What a two-helix binder finds on a VapC ribonuclease

One arginine on a helix stands out at this site: it reaches out beside a leucine and a glutamate, offering both a positive charge and a long greasy stem. What should a binder put against it, and against the mixed surface around it? The target is the ribonuclease VapC from a member of the Chitinophagaceae; VapC proteins are best known as the toxin halves of bacterial toxin-antitoxin pairs. Everything here, structures and outcomes alike, is computed, and only experiments could confirm it.

Target sequence: MSGSKFLADTNILLYILDANEAVRPFLEDELYVSEISVIELLGLKGITQKQSAIRQALLDTCTIVYLNEAIRSLAISMKQQKVIKVPDAIIAASALQMGLPLLTADKGFKKIQQLPLLLIEP

Starting binder sequence: MRLSADDLYDMLFALLRLFNEDDEPPRRRRRASPPASESIEALIIAAIAFILVMLASRRRRRRRRRRRRRRRR

Backbone model:
Amino acid sequence: MSGSKFLADTNILLYILDANEAVRPFLEDELYVSEISVIELLGLKGITQKQSAIRQALLDTCTIVYLNEAIRSLAISMKQQKVIKVPDAIIAASALQMGLPLLTADKGFKKIQQLPLLLIEP
Amino acid sequence: MRLSADDLYDMLFALLRLFNEDDEPPRRRRRASPPASESIEALIIAAIAFILVMLASRRRRRRRRRRRRRRRR
């Protein structure tokens, strides 16, 4: 029945790595992630080689959405209209540009109009 | 002998929990064991990566079916 596509924020990836049952329904879905989330996940201070290998293996199963002019324009517009930090603006803009719901546990994204949200509670 | 998606999730989460326990640096005294403990950690990592690839393959089969439907239009 699954086959949905979602853009996941960084914390969703961390929940998967923590074996959190809240993300289990989405493991068969196509997961898209912003390149911001790649940087956050692999850029962990003090990351071990073993941690990096597992995180890379997870990311290899995801589709990475790179920043481009369209996403940048959307993120700029969001920052002009809402109190939102740049990483969150890029993540939200990436979901909008790709036409994907955002999978997140962060209720703060509710303030972004036109952004479909799939909220989970870990 | 076929693995369901639920079996794959159970295996993945069990292995991730094992990996997370082995990644606790201050209390790890398993280094006194033979070198097989390093091999076991490598097997856990490889198993996790393998299951992630299997899950991704199931997702790619669904994506290809949807693309073919749209192209037929």

The arginine is the target's R24. In the starting design, two binder helices lie across the site. On helix 1, D10 forms a salt bridge with the target's R24, F13 packs on the target's A19, N20, E21, R24 and L27, and R17 pairs with the target's E21. F19 covers the target's K50, Q51 and I54. On helix 2, I45, I48 and L52 meet the apolar face formed by the target's I54, A57 and L58, while R59, R62 and R63 lie near its acidic stretch, E28, D29 and E30. This design is the first incumbent.

What happens when helix 1 takes D6->E and Y9->T together? Binder D6 only grazes the target's R24, whereas Y9 packs on the target's R24, L27 and E28 and hydrogen-bonds to the backbone of E28. This double mutant is predicted to strengthen binding, and both mutations carry forward. E6 still only grazes R24, and T9 keeps R24 and L27 but gives up E28. The contacts shrink, so they don't explain the gain.

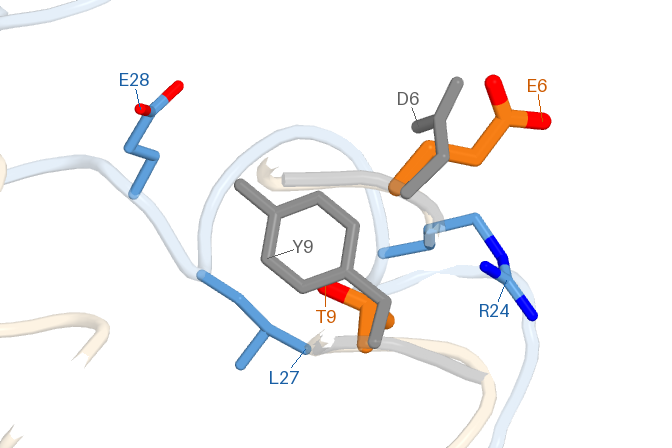
Binder mutations D6->E and Y9->T near the target's R24, L27 and E28, with the old side chains gray, the new ones orange and the target's residues blue. Throughout, dashed lines are the polar contacts of just the one model drawn; the discussion ignores those that don't recur across predictions.

Now consider D23->I, A49->Q and R58->W. D23 packs on and hydrogen-bonds to the target's Q51, A49 just reaches the target's A57, and R58 has no steady partner. Does the trio help? It is predicted to strengthen binding, and all three mutations join the incumbent. I23 packs on the target's K50, Q49 on A57 and W58 on E28. Perhaps the larger side chains at 49 and 58 simply cover more of the target, though the three effects can't be separated.

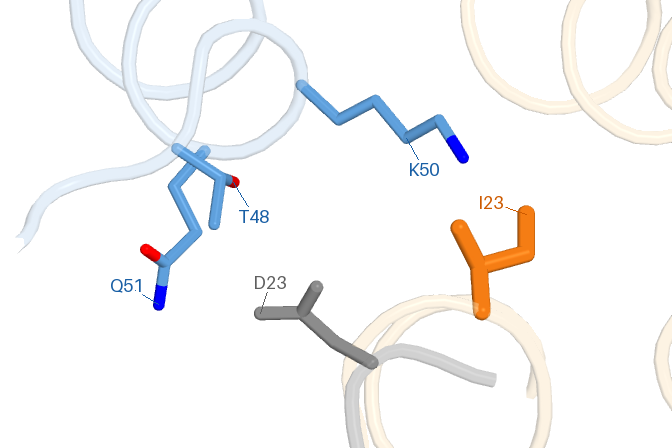
Binder mutation D23->I beside the target's T48, K50 and Q51.

Can the ring at position 13 carry a hydroxyl? The next mutant has F13->Y, along with R72->V. F13 packs on five target residues, A19, N20, E21, R24 and L27; R72 touches nothing steadily. Binding is predicted to stay about the same, so the incumbent stands. Y13 loses E21 but hydrogen-bonds to the backbone of the target's N20, while the binder's R17 drifts close to the target's R24, like charge facing like. The new bond may offset the losses.

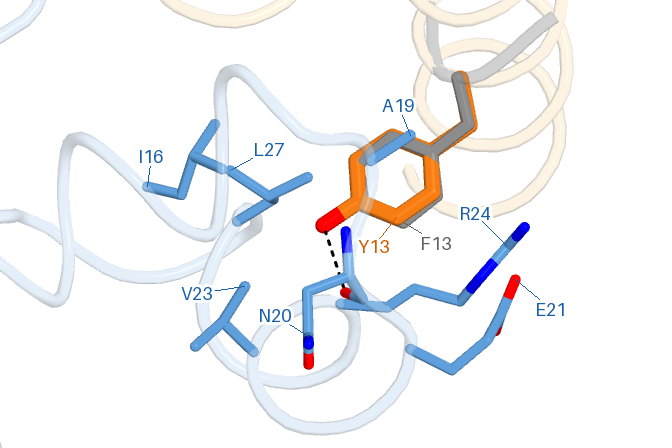
Binder mutation F13->Y among the target's I16, A19, N20, E21, V23, R24 and L27.

What if L16 becomes R and L55 becomes Y? Both leucines make apolar contacts, L16 with the target's L17 and L55 with the target's L27. This pair is predicted to weaken binding greatly, and the incumbent remains. The model no longer places the binder reliably, so there are no new contacts to read. A charge set against a leucine is a plausible culprit, but L55->Y changes at the same time.

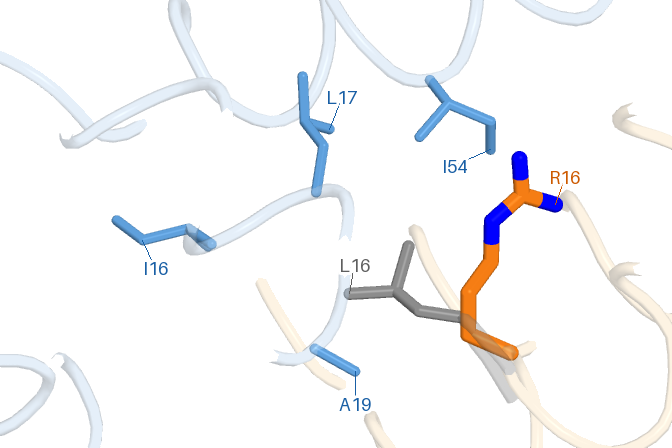
Binder mutation L16->R, laid onto the earlier design's pose, near the target's I16, L17, A19 and I54.

How much do the details of charge matter? Take I23->E, R27->K and R62->K. I23 packs on the target's K50, and R27 has no steady contact. R62 touches and hydrogen-bonds to the target's S2 and forms a salt bridge with E28. The triple mutant is predicted to bind about as well as the incumbent, which keeps its place. E23 now packs on the target's Q51, and K62 pairs with both E28 and D29 while leaving S2. Keeping a positive charge at 62 probably helps to hold the balance.

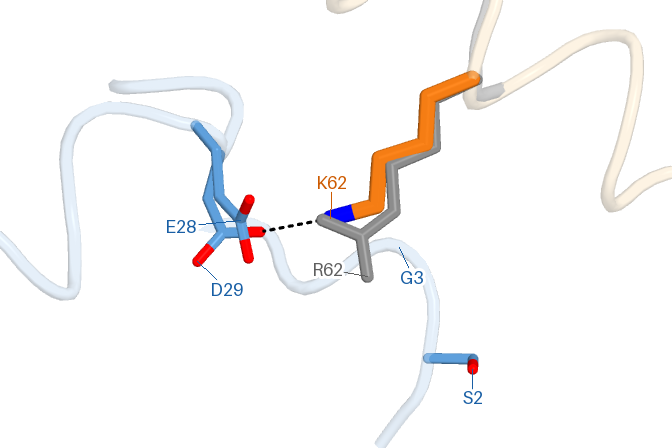
Binder mutation R62->K facing the target's S2, G3, E28 and D29.

Would a bigger ring at 13 do better? Here F13->W comes with I45->L and L52->V. F13 has its five-residue contact, I45 packs on the target's K50 and I54, and L52 on A57 and L58. The combination is predicted to weaken binding greatly, and nothing is carried forward. Again the model gives no trustworthy placement. All three mutations reshape apolar side chains that touch the target, so a poorer fit is a fair guess, but no single one can be blamed.

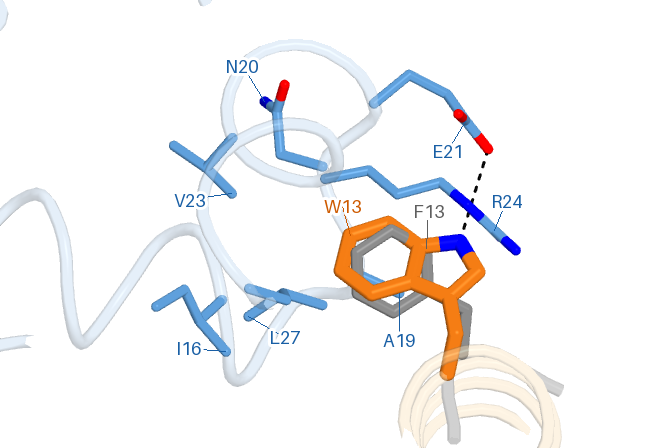
Binder mutation F13->W near the target's I16, A19, N20, E21, V23, R24 and L27.

Suppose three polar contacts go at once: N20->H, R63->A and R66->E. N20 hydrogen-bonds to the backbone of the target's L17, R63 packs on and pairs with the target's E30, and R66 hydrogen-bonds to the backbone of S2. How costly is that? Not noticeably: binding is predicted to hold about level, and the incumbent stays. H20 merely brushes the target's L17 and D18, A63 brushes E30, and E66 brushes M1. The lost contacts would suggest a penalty, and the model doesn't show why none appears.

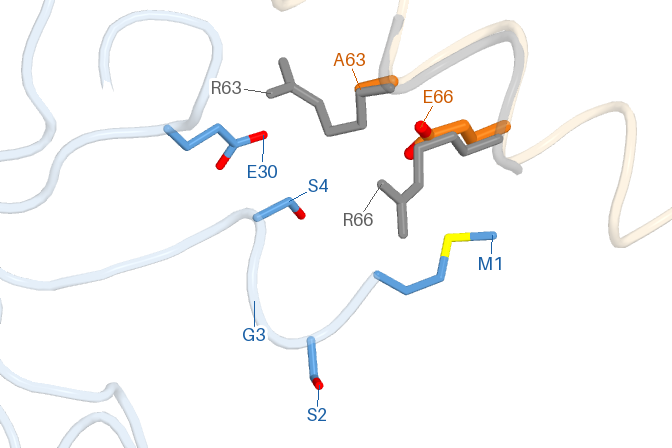
Binder mutations R63->A and R66->E near the target's M1, S2, G3, S4 and E30.

Now E6->Q and R59->Y. E6 grazes the target's R24, while R59 hydrogen-bonds to the backbone of the target's L27 and D29 and packs on E28. Is an aromatic ring a fair trade for that arginine? The double mutant is predicted to weaken binding, so the incumbent is kept. Q6 has no steady contact, and Y59 packs on the target's E30 instead. Nearby, W58 leaves E28, R62 loses its salt bridge there, and L55 leaves L27. Losing positive charge beside an acidic stretch is a likely part of the cost.

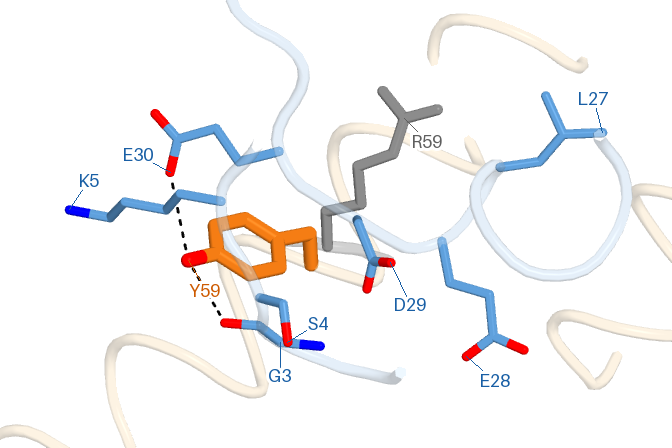
Binder mutation R59->Y near the target's G3, S4, K5, L27, E28, D29 and E30.

Return to the target's R24 with D10->W, F13->H and R17->N. D10 forms the salt bridge with R24, and F13 packs broadly around it. R17 pairs with the target's E21, packs on A19 and hydrogen-bonds to its backbone. Can other chemistry replace all this? Binding is predicted to weaken, and the incumbent holds. W10 packs on R24 and H13 hydrogen-bonds to it, but N17 scarcely reaches the target's D18 and A19. Two salt bridges are gone, which probably hurts, though the shares of the three mutations are unknown.

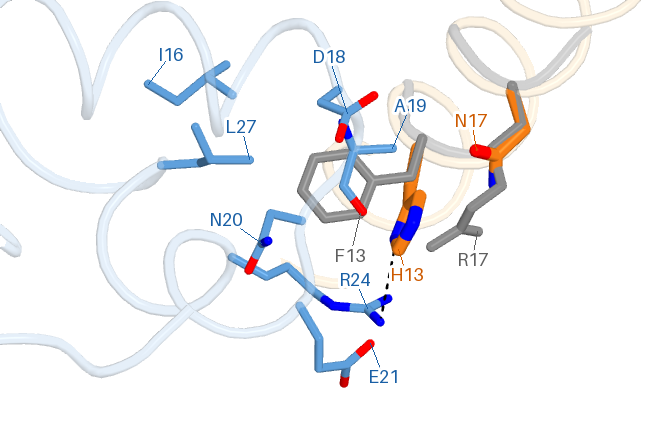
Binder mutations F13->H and R17->N near the target's I16, D18, A19, N20, E21, R24 and L27.

What about Q49->W with R62->N? Q49 packs on the target's A57, and R62 holds S2 and E28. This mutant too is predicted to weaken binding, leaving the incumbent unchanged. W49 still packs on A57, but N62 finds no steady partner. An uncharged side chain can't form a salt bridge with E28, which may account for some of the loss; the bulk of W49 may matter as well.

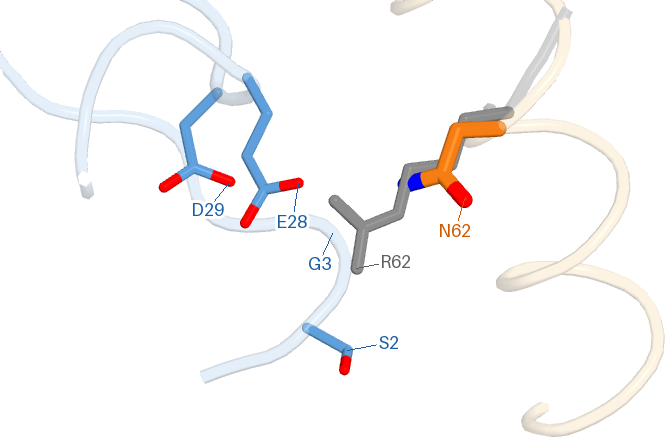
Binder mutation R62->N near the target's S2, G3, E28 and D29.

If 62 keeps its charge, can 63 give its up? Try R62->K with R63->A. R62 has its contacts with the target's S2 and E28, and R63 its salt bridge with E30. Binding is predicted to be essentially unchanged, and the incumbent stays. K62 pairs with E28 and D29, while A63 scarcely reaches E30. The second acidic partner for K62 may make up for the bridge lost at 63.

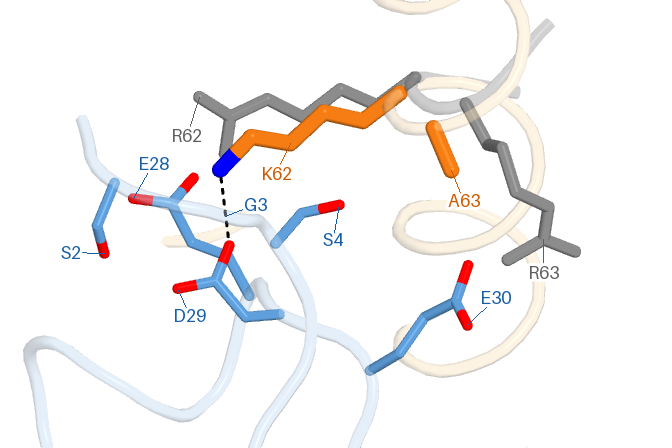
Binder mutations R62->K and R63->A near the target's S2, G3, S4, E28, D29 and E30.

Next, F19->Y and R59->Q. F19 packs on the target's K50, Q51 and I54; R59 hydrogen-bonds to the backbone of L27 and D29 and packs on E28. Do these milder mutations pass? They are predicted to weaken binding, so neither is kept. Q59 reproduces the listed contacts of R59, but without its charge. Y19 keeps only I54, and the binder's I23 and R62 lose their contacts with K50 and E28. The reduced packing and the missing charge are both candidates.

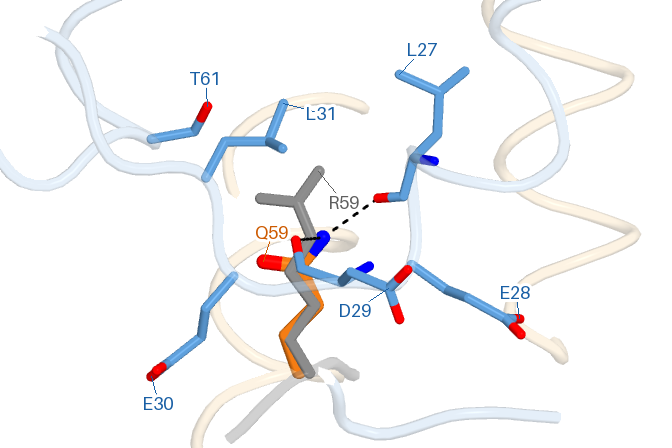
Binder mutation R59->Q near the target's L27, E28, D29, E30, L31 and T61.

Can helix 2 accept E41->P and R66->Y? E41 forms a salt bridge with the target's K50, and R66 hydrogen-bonds to the backbone of S2. The predicted binding is about the same, and the incumbent remains. P41 only skims K50, and Y66 has no steady contact. These two polar contacts seem to contribute little, at least when lost together.

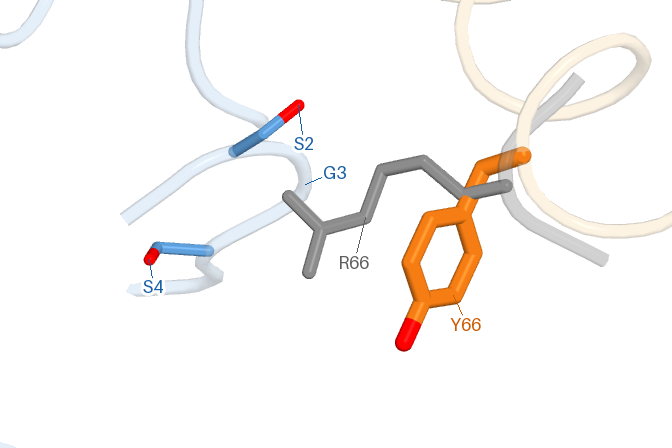
Binder mutation R66->Y near the target's S2, G3 and S4.

Then Q49->M and R63->N. Q49 packs on the target's A57, and R63 pairs with E30. Does a greasier 49 help, or a neutral 63 harm? Neither shows: binding is predicted to stay level, and the incumbent stands. M49 packs on A57 as before, and N63 hydrogen-bonds to E30. Similar contacts at both positions fit the flat result, although R62 loses its salt bridge with E28.

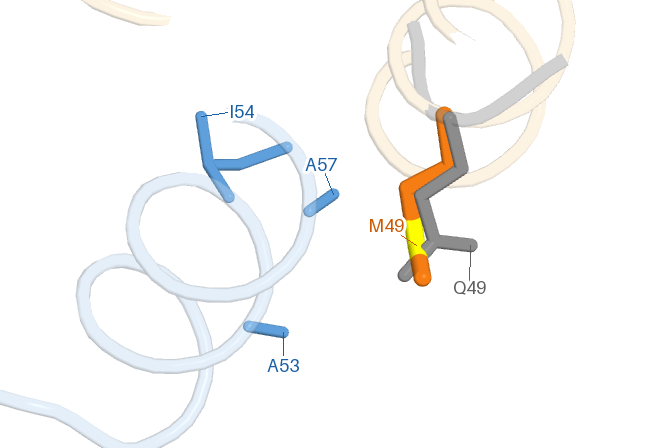
Binder mutation Q49->M near the target's A53, I54 and A57.

Here F13->Y returns, now beside R62->K. F13 packs on its five target residues, and R62 holds S2 and E28. Do the two substitutions add up to something? No change is predicted, and the incumbent keeps its place. Y13 again hydrogen-bonds to the backbone of the target's N20 and loses E21, while K62 pairs with D29 alone. An aromatic ring and a positive charge both survive, which may be why binding does too.

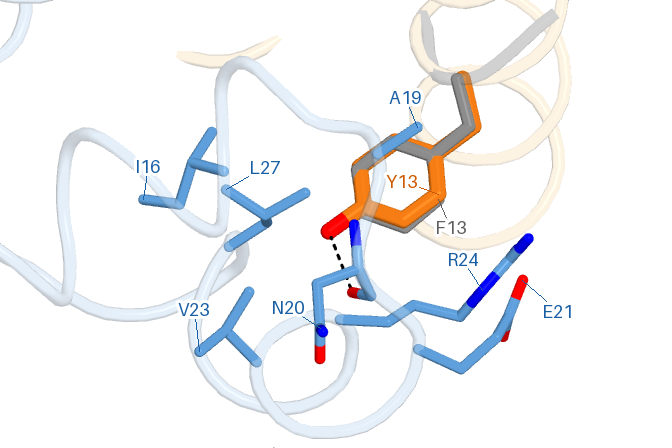
Binder mutation F13->Y near the target's I16, A19, N20, E21, V23, R24 and L27.

How tightly must the apolar face of helix 2 fit? Consider I45->V and I48->V. I45 packs on the target's K50 and I54, and I48 on I54. Trimming both is predicted to leave binding about the same, so the incumbent is unchanged. V45 and V48 keep those same partners, though A56 leaves the target's T61 and I23 leaves K50. Valine is smaller but still apolar, which probably suffices here.

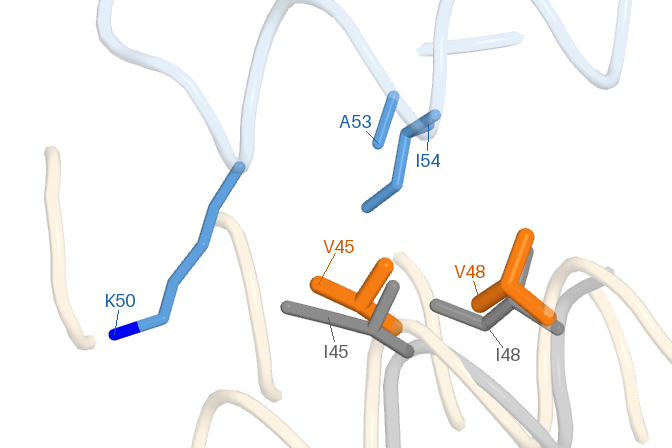
Binder mutations I45->V and I48->V near the target's K50, A53 and I54.

Finally, D10->N and L52->R. D10 forms the salt bridge with the target's R24, and L52 packs on A57 and L58. If the arginine finds new hydrogen bonds, is that enough? The pair is predicted to weaken binding greatly, and neither mutation is kept. N10 hydrogen-bonds to R24 without a charge of its own. R52 does bond to T61 and to the backbone of L27, yet it leaves A57 and L58. Putting a charge in place of an apolar contact is a likely cost, with D10->N possibly adding to it.

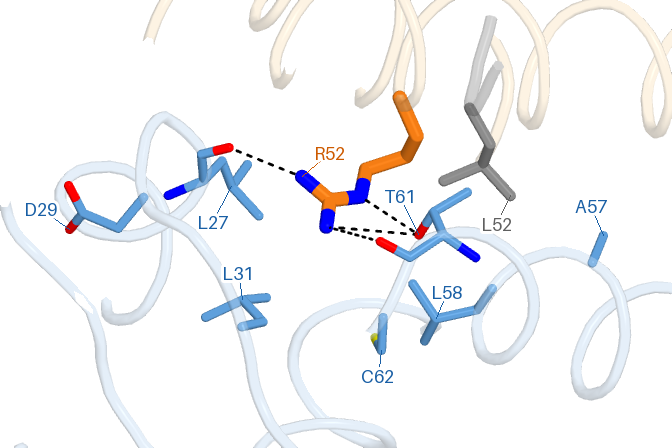
Binder mutation L52->R near the target's L27, D29, L31, A57, L58, T61 and C62.

The overall best is therefore the incumbent carrying D6->E, Y9->T, D23->I, A49->Q and R58->W, predicted to bind far more strongly than the starting design.

Final binder sequence: MRLSAEDLTDMLFALLRLFNEDIEPPRRRRRASPPASESIEALIIAAIQFILVMLASWRRRRRRRRRRRRRRR

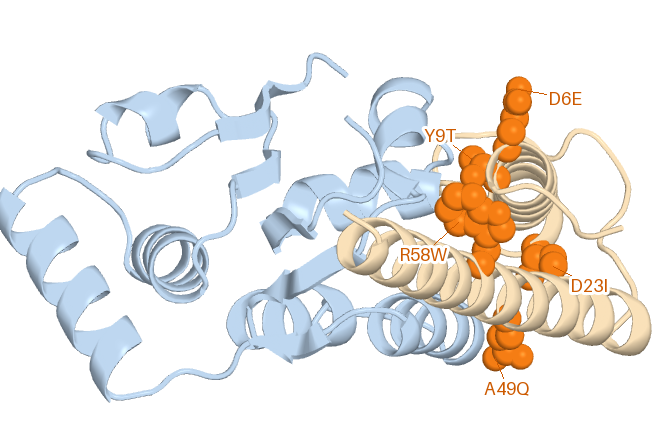
The whole final complex, with the target pale blue, the binder pale orange, and the side chains that differ from the start shown as orange spheres.

So what does this target want from a binder? Around its R24, the predictions favor an acid at binder position 10 and a phenylalanine or tyrosine at 13. Tryptophan and histidine at 13 appear only in mutants that do worse, always with other mutations. R17, which pairs with the target's E21, is worth keeping, though its only replacement comes in a losing trio.

Against the target's L17, and its A57 and L58, apolar side chains at 16 and 52 look right, and arginine at either is best avoided. Phenylalanine at 19 suits the patch of K50, Q51 and I54. At 45 and 48, isoleucine and valine serve about equally well.

Along the acidic stretch, arginine at 59 is the safer choice, since both mutants that replace it are predicted to be weaker. Position 62 accepts arginine or lysine, while asparagine appears only in a weaker pair. Other positions are more forgiving: 63 and 66 tolerate losing their charge, and 49 takes glutamine or methionine, with tryptophan doubtful. Most of these mutations travel in company, so each lesson is a lead to test alone. The broader pattern is to keep apolar contacts apolar, match charge where it counts, and not assume that every contact in a model earns its place.